# Tuning an antibody against a winged helix-turn-helix regulator

This site asks a binder to cover nonpolar side chains while accommodating charges of both signs. Strands offer isoleucine, alanine and phenylalanine, but lysines, arginines and aspartates lie close by, and burying a charge without a partner is costly. The target is a winged helix-turn-helix transcriptional regulator from Nonomuraea, possibly a single domain of it, and the binder is an antibody Fv. All structures and binding outcomes here are computer predictions rather than measurements.

Target sequence: MDIDPDGIRAPYLQLADTLRARIETGEFPPGRKVPSQTQLEEESGLSRNTVKKALDVLKSEGLLITAPGRGLFVTGPDNTSPT

Starting Fv: VH: QVQLVQSGAEVKKPGSSVKVSCKASGGTSGRFAIGWVRQAPGQGLEWVGSVSMYDGTANYARKFQGRVTITADKSSNIAYMELTSLRFEDTAVYYCARLWELVDDSGTVIIIANLDVWGQGTTVTVSS VL: QSALTQPPSASGSPGQSVTISCTGTYNNIGGYGFVSWYQQHAGKVPKLMIFEDDVRPSGVPDRFSGSKSGNTASLTVSGLQAEDEADYYCSSYDDSLDTLVFGGGTKLTVL

Computed backbone of the complex, before any changes:
């Protein structure tokens, strides 16, 4: 995963962009699991807080949801059409 | 974007039944369920139950067990809530709302009740 | 009787902060039950303001924030505005009842 820590765009936004693109291309189908926060920390080299911020961006956009004790899951694509 | 449109207001007599519909439209590609929440005049929100729009599995809050039937017509994306043996205290606005339906790696279905999309509500008045 | 306890009312002046509590048990908030918060203006449908304890859906102002400690969740509204006057409900899944439960609601008044 290519995160530029010295780039203009904040690392958590770069991670969010990468994950959004993977969801939108169908790598993770709606209702299916995505890599865990721990896996994303390992893949990106970013801190736990930075990865959480990226995940919160996607959750606020309606693309991800947490099932307690089960992990992170893709929500449906109706988030690509505002309102 | 998902929209939920409900059937119109109903006036019913005690002892009768009401069936409210909720049509989901607008690009629902993931699995979802429809939940039902009611609100009596001047009162808070109360959970009634839900139905999977994928396999038709329904769940009911204990208070409504035996009087409510919640069904799904998957081909039309319409959910129905039928409440029987109506009483004056059943007078309320009945809302439908979307629940996400997730599937883990083992195939286990998980329902998440983040009620992010709501229908407009259906007023049911029970009056003699 | 609501399974989740909220104060029946709360108030604040414009520009102030108000915190609304929601207290449950280890079967819901204190366990695996994520908290959601809903805003309802008079005569309107409820609107999701917070989910997963502290996540804000896109379009909800950032002056709304959620937190949770033990069996108690909190909704904080900072920079209070007249339009924030509404009823606020918390919800959580209850493992014992195997159902979604709501708080009794809090009427927020902006003075």
């Amino acid at each position: 995963m290519d995160i530029d820590p010295d780039g203009i765009r904040a690392p958590y936004l770069q991670l969010a962009d990468t994950l959004r693109a993977r969801i939108e291309t169908g790598e993770f189908p709606p209702g299916r699991k995505v890599p865990s926060q721990t896996q994303l920390e390992e893949e990106s080299g970013l801190s736990r807080n930075t990865v959480k911020k990226a995940l919160d961006v996607l959750k606020s956009e309606g693309l991800l949801i947490t099932a307690p004790g089960r992990g992170l899951f893709v929500t449906g694509p109706d988030n690509t059409s505002p309102t | 974007q998902v929209q939920l449109v409900q059937s119109g207001a109903e006036v019913k007599k005690p002892g009768s039944s009401v069936k409210v519909s909720c049509k989901a439209s607008g690009g629902t590609s993931g699995r979802f369920a429809i939940g039902w929440v009611r609100q009596a005049p001047g009162q808070g929100l109360e959970w009634v139950g839900s139905v999977s729009m994928y396999d038709g599995t329904a769940n009911y809050a204990r208070k409504f067990q035996g009087r409510v039937t919640i069904t799904a017509d998957k081909s039309s994306n319409i959910a129905y809530m039928e409440l029987t043996s109506l009483r004056f205290e059943d007078t309320a606005v009945y809302y439908c709302a979307r629940l996400w339906e997730l599937v883990d790696d083992s195939g286990t279905v998980i329902i998440i009740a983040n009620l992010d999309v709501w229908g407009q509500g259906t007023t049911v008045t029970v009056s003699s | 009787q609501s399974a989740l306890t909220q104060p029946p009312s709360a108030s604040g002046s414009p520009g102030q902060s108000v915190t609304i509590s929601c207290t449950g048990t280890y079967n819901n908030i204190g366990g695996y039950g994520f908290v959601s918060w809903y805003q309802q203006h008079a005569g309107k449908v409820p609107k999701l303001m917070i989910f997963e304890d502290d996540v804000r859906p896109s379009g909800v102002p950032d002056r709304f924030s959620g937190s949770k400690s033990g069996n108690t969740a909190s909704l904080t509204v900072s920079g209070l505005q007249a339009e924030d006057e509404a009823d606020y409900y918390c919800s959580s899944y209850d493992d014992s009842l195997d159902t979604l439960v709501f708080g009794g609601g809090t009427k927020l008044t902006v003075l």

Heavy-chain residues carry the prefix H: and light-chain residues L:, numbered sequentially along each chain. Residues without a prefix belong to the target. Each variant is built from and compared with the parent sequence, the best design so far.

At the start, CDR-H3 covers I65, A67 and F73 and forms salt bridges with R70 and D78. CDR-L1 rests on T66 and P68, while CDR-L2 meets the helix bearing K59 and S60.

## Variant 1

H:E101Y + H:D105S + L:F34L + L:D54M is predicted to bind far more weakly. In the parent sequence, the CDR-H3 acids H:E101 and H:D105 graze G31 and K33, L:F34 lies against T66 and P68, and L:D54 pairs with K52 despite nearby D56. The variant removes those charges and the aromatic ring together. It yields no reliable pose, so no single mutation can be blamed.

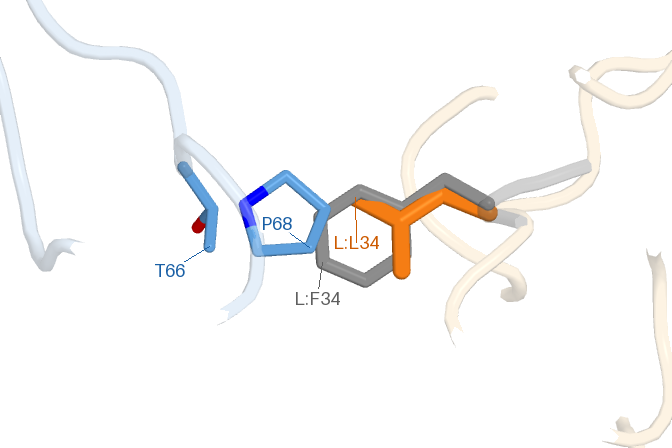
L:F34L beside T66 and P68, with the old side chain gray, the new one orange and target residues blue. These views use one predicted model apiece and draw its polar contacts as dashes; a bond that most other predictions lack is treated as absent in the text.

## Variant 2

H:G107D is expected to hurt badly. This CDR-H3 glycine has no steady target contact, yet the variant cannot be placed with confidence. Contacts do not explain this; perhaps the loop needs a backbone shape that glycine adopts more easily.

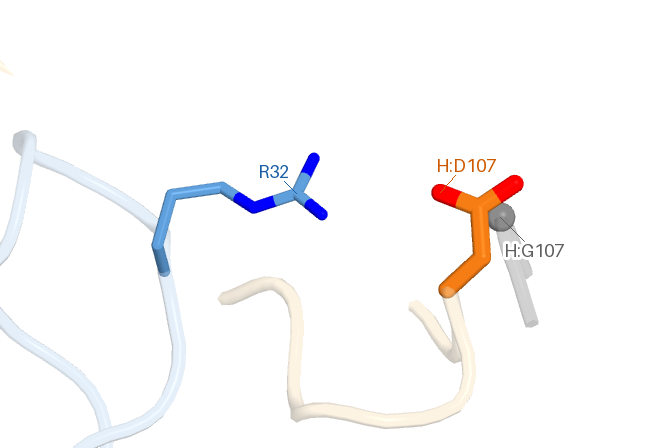
H:G107D near R32, with the variant laid onto the parent's pose.

## Variant 3

H:L102I ranks about level with the parent sequence and is not kept. Both isomers touch I65 and F73 from CDR-H3, suggesting that either can supply the nonpolar bulk. H:V103 loses its contacts with G31 and R32, and H:D104 leaves F73, at no evident net cost.

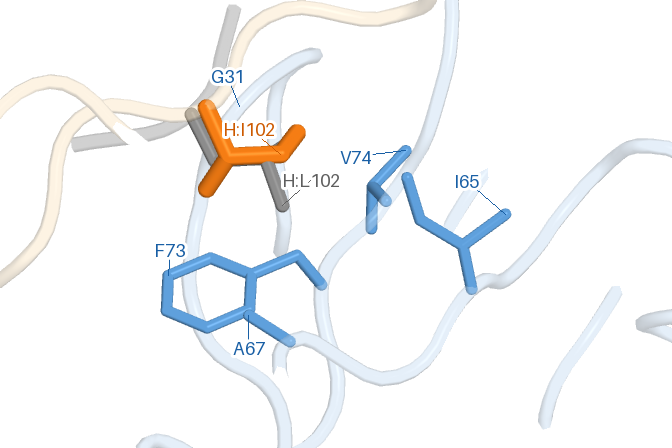
H:L102I among G31, I65 and F73.

## Variant 4

L:V55I is predicted to strengthen binding. Valine at this CDR-L2 position reaches only K59, whereas isoleucine also touches D56 and S60. Its extra carbon probably covers more of the helix while keeping valine's branching near the backbone. The mutation joins the parent sequence.

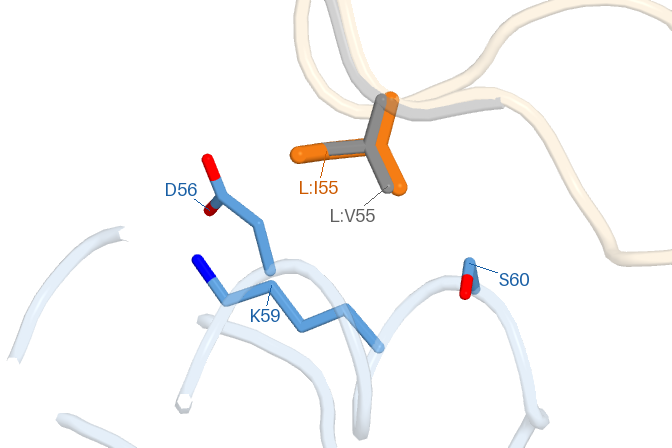
L:V55I facing D56, K59 and S60.

## Variant 5

H:S29T + H:D104R + L:Y32F + L:I55P ranks far worse, with no dependable pose. In the parent sequence, H:S29 skims P30, G76 and P77, H:D104 pairs with R70 and touches F73, L:Y32 meets P68, and L:I55 covers the helix. Arginine facing R70 could be repelled, and proline could distort CDR-L2, but neither effect is isolated.

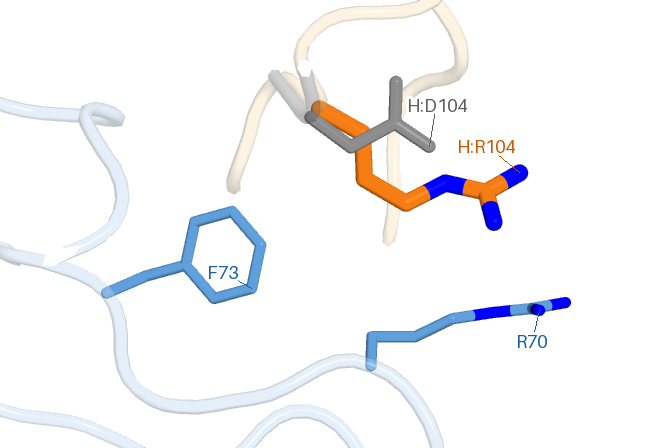
H:D104R beside R70 and F73.

## Variant 6

H:R98N leaves predicted binding essentially unchanged and is not adopted. The arginine at the base of CDR-H3 forms a salt bridge with D78, while asparagine makes no steady target contact. The bridge apparently adds little here, perhaps because pairing the charges barely repays the cost of stripping away their water.

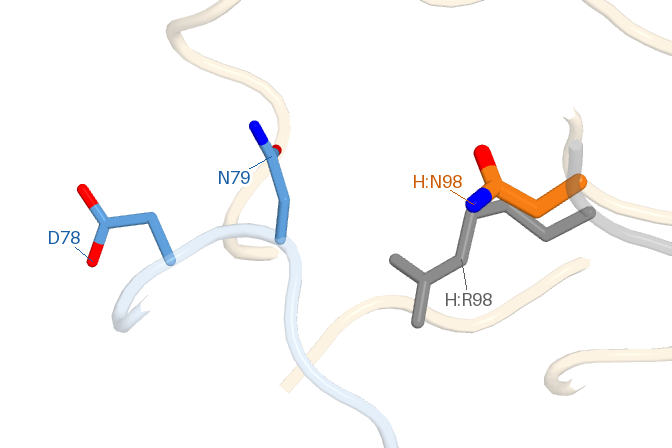
H:R98N near D78 and N79.

## Variant 7

L:I55L is predicted to weaken binding, so isoleucine stays. Leucine retains D56 and K59 but loses S60, and a new hydrogen bond from the L:R56 backbone to S60 does not compensate. Since the side chains are the same size, the position of the branch probably matters.

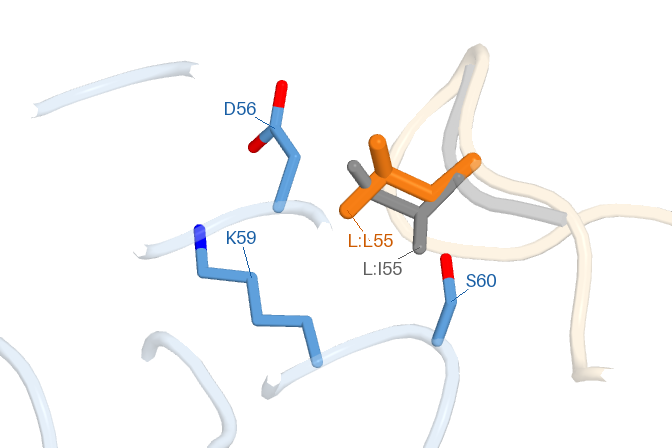
L:I55L against D56, K59 and S60.

## Variant 8

H:I110E is predicted to destabilize the complex severely. This CDR-H3 isoleucine lies against A67 and R70, and with glutamate no credible pose emerges. Although R70 might seem to invite an acid, the position probably needs hydrocarbon to cover the alanine and the arginine's nonpolar stem.

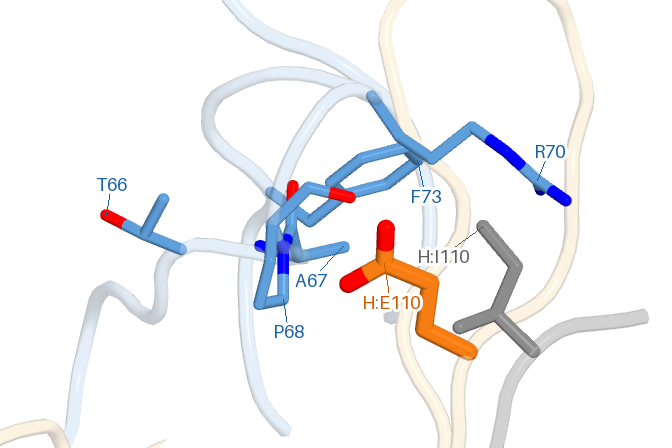
H:I110E near A67, R70 and F73, with the variant laid onto the parent's pose.

## Variant 9

H:D116N is expected to help. The CDR-H3 aspartate has no steady target contact, but asparagine forms a hydrogen bond with D78. An amide of similar size can donate to that acid and may also relieve repulsion between negative charges. The parent sequence now carries L:V55I + H:D116N.

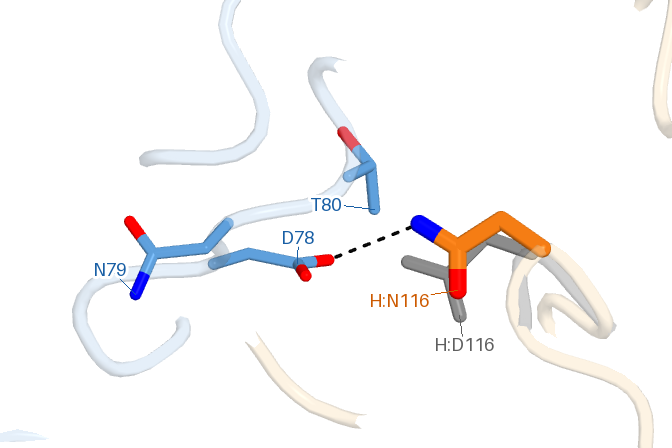
H:D116N near D78, N79 and T80.

## Variant 10

L:P57R ranks worse and is dropped. The CDR-L2 proline only brushes S60. Arginine gains a salt bridge with D78, but neighboring L:S58 loses a hydrogen bond to the S60 backbone. Proline's rigidity may be worth more to this loop than the new charge pair.

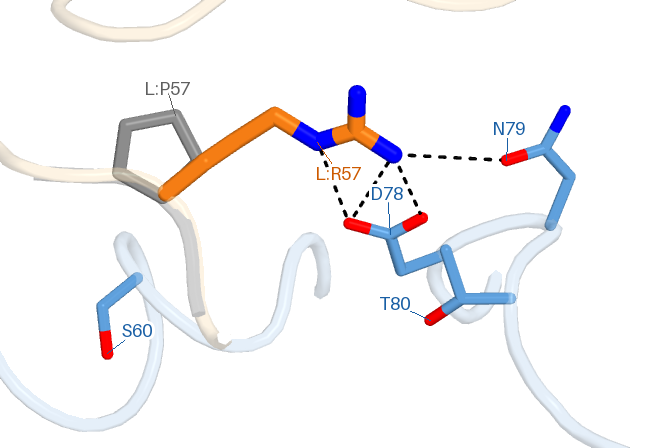
L:P57R with S60 and D78.

## Variant 11

H:R98Y + H:L102I + L:F34Y + L:F51D is predicted to bind much more weakly and has no trustworthy pose. The original residues contact, respectively, D78; G31, I65 and F73; T66 and P68; and K59. H:L102I alone was neutral in an earlier parent, so suspicion falls on the others. Replacing the framework ring of L:F51 with a charge could be costly, but is not tested separately.

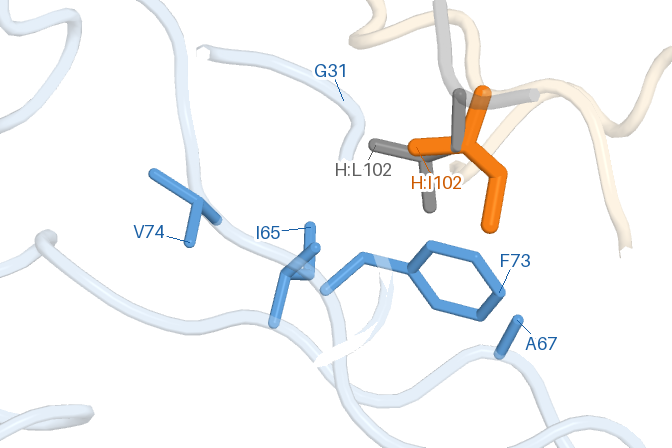
H:L102I beside G31, I65 and F73.

## Variant 12

H:T28V + H:W100P + H:N114P + L:I55K is expected to hurt greatly, and the complex cannot be modelled confidently. In the parent sequence, H:T28 grazes P77, H:W100 covers T75, G76 and D78, H:N114 touches I65, and L:I55 sits on the helix. The prolines may reshape CDR-H3, and lysine brings like charge toward K59, though their separate effects are unknown.

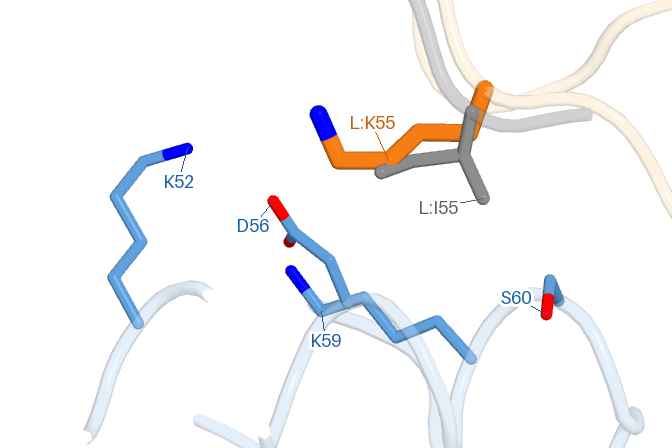
L:I55K near K52, D56, K59 and S60.

## Variant 13

H:D104G is predicted to destabilize the complex. Glycine gives up the salt bridge with R70 and keeps only a faint touch on F73, while L:S58 also loses a hydrogen bond to the S60 backbone. The aspartate is retained, and its charge pairing seems useful, although glycine could also loosen the loop.

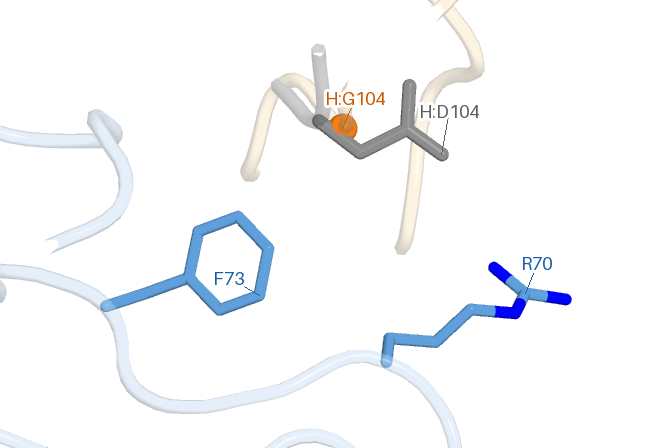
H:D104G next to R70 and F73.

## Variant 14

With H:D105S alone, the design ranks worse, so the parent sequence stands. Aspartate barely reaches K33, and serine has no steady contact. Elsewhere, H:S29 gains a hydrogen bond to the P77 backbone, H:N114 leaves I65, and L:S58 loses a hydrogen bond to the S60 backbone. The acid may contribute through longer-range attraction or by supporting the loop's shape.

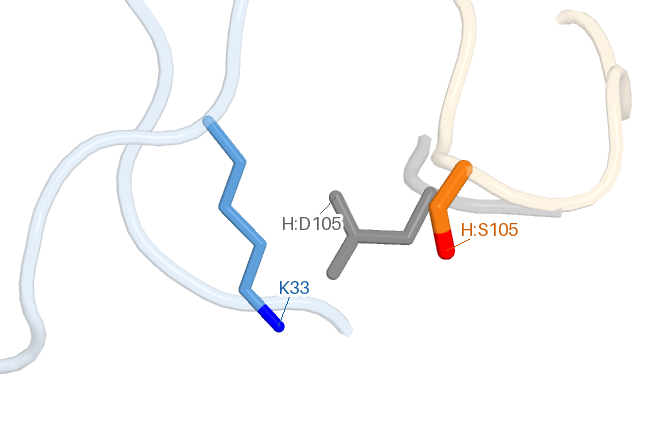
H:D105S near K33.

## Variant 15

H:R98H + H:V103F + L:I55Q + L:R56Y is predicted to weaken binding sharply. H:H98 loses the D78 salt bridge. H:F103 keeps the backbone hydrogen bond with G31 and the R32 contact, and lies more closely against G31, but H:D104 leaves F73. L:Q55 hydrogen-bonds to D56 and still touches K59, but gives up S60, which position L:56 only grazes before and after. Poorer helix coverage or crowding in CDR-H3 may contribute.

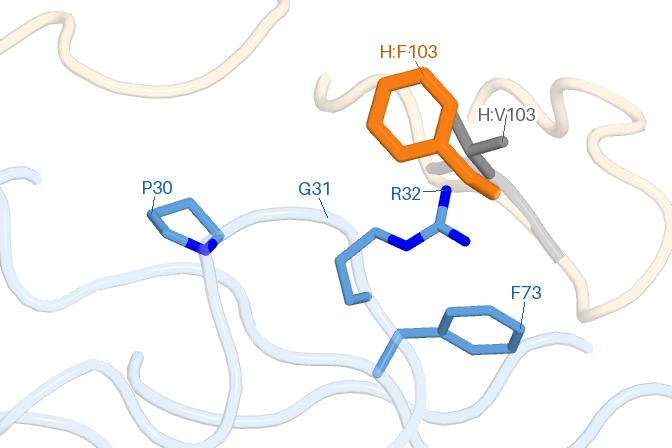
H:V103F among P30, G31, R32 and F73.

## Variant 16

H:S29N + H:D105P + L:F34L + L:S58Y ranks much worse. H:N29 retreats from P77, H:P105 settles against K33, and L:L34 still meets T66 and P68. L:Y58 keeps backbone hydrogen bonding with S60, and the L:R56 backbone gains a bond to that residue. These modest shifts do not explain so large a drop, though losing H:D105 was already unfavorable in variant 14.

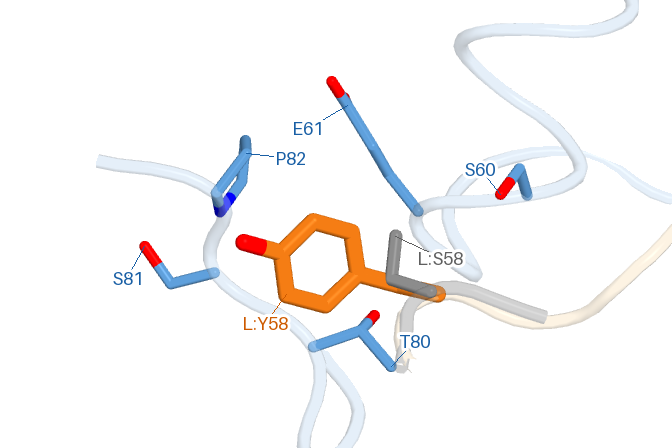
L:S58Y near S60, E61 and T80.

## Variant 17

H:S29F + H:V103I + H:S106D + L:S58R is predicted to bind more tightly. In CDR-H1, H:F29 extends serine's contact with P77 to P30 and D78, and aromatic rings generally sit well against prolines. H:I103 preserves the contacts with G31 and R32. H:D106 forms a salt bridge with R70, where serine had no steady partner. L:R58 keeps the backbone-to-backbone bond with S60, trading serine's additional hydrogen bond for contact with E61.

Nearby, H:D104 adds a salt bridge with K33, and both it and H:T108 now lie against R70. Broader coverage and better charge matching plausibly explain the gain, but the credit belongs to the set, which enters the parent sequence together.

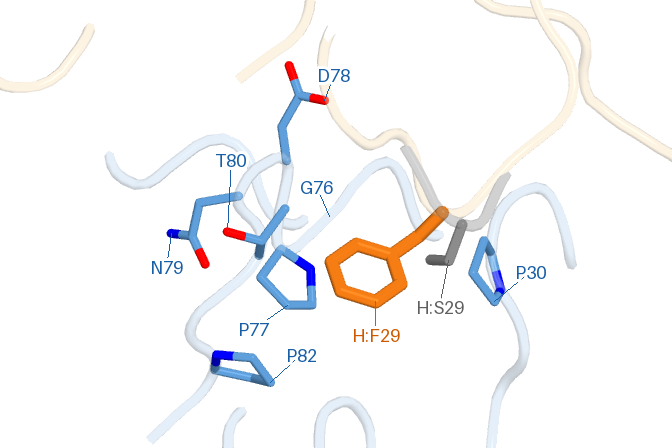
H:S29F with P30, P77 and D78.

## Variant 18

H:F29S + H:W100R + L:Y32D + L:I55V is expected to hurt considerably and is discarded. H:S29 loses P30 and D78 and barely meets P77, while L:V55 withdraws to K59 alone. H:R100 keeps T75 and adds I65, and position L:32 only skims P68 either way. L:D54 gains a salt bridge with K52, but H:L102 leaves G31. Lost nonpolar coverage is a likely cause, consistent with variant 4.

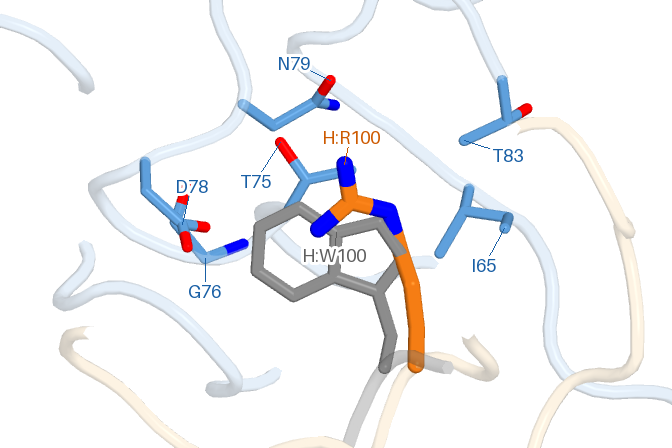
H:W100R near I65, T75 and D78.

## What the predictions favor

The best design is variant 17, carrying H:S29F + H:V103I + H:S106D + H:D116N + L:V55I + L:S58R. It ranks far better than the start, and its interface is predicted with confidence.

Final Fv: VH: QVQLVQSGAEVKKPGSSVKVSCKASGGTFGRFAIGWVRQAPGQGLEWVGSVSMYDGTANYARKFQGRVTITADKSSNIAYMELTSLRFEDTAVYYCARLWELIDDDGTVIIIANLNVWGQGTTVTVSS VL: QSALTQPPSASGSPGQSVTISCTGTYNNIGGYGFVSWYQQHAGKVPKLMIFEDDIRPRGVPDRFSGSKSGNTASLTVSGLQAEDEADYYCSSYDDSLDTLVFGGGTKLTVL

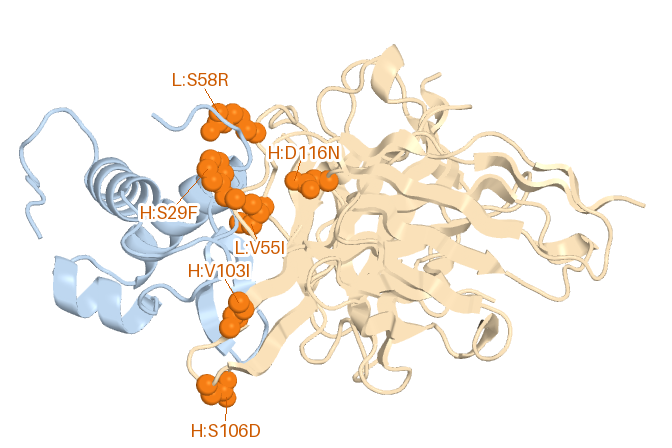
The final complex, with the target pale blue, the binder pale orange and side chains that differ from the start as orange spheres.

The predictions favor a nonpolar center, with H:L102, H:I110 and H:I112 covering I65, A67 and F73. Position H:102 tolerates isoleucine, but H:110 fares badly with glutamate. Around this center, H:W100 meets T75, L:F34 meets T66 and P68, and H:F29 meets P30 and P77, although none of these rings is tested alone.

On the helix, isoleucine at L:55 is preferred to valine or leucine. L:F51 lies against K59, L:E52 pairs with K59 and hydrogen-bonds to T66, and L:R58 bonds to S60 through its backbone.

Acids at H:104 to H:106 suit the basic region around K33 and R70. Near D78, asparagine at H:116 is favored over aspartate, although its hydrogen bond is not evident in the final model.

The predictions argue against removing the acids at H:104 or H:105, putting aspartate in place of H:G107, or trading L:P57 for a salt bridge. They favor added charge pairs where the nonpolar contacts and loop shapes are preserved.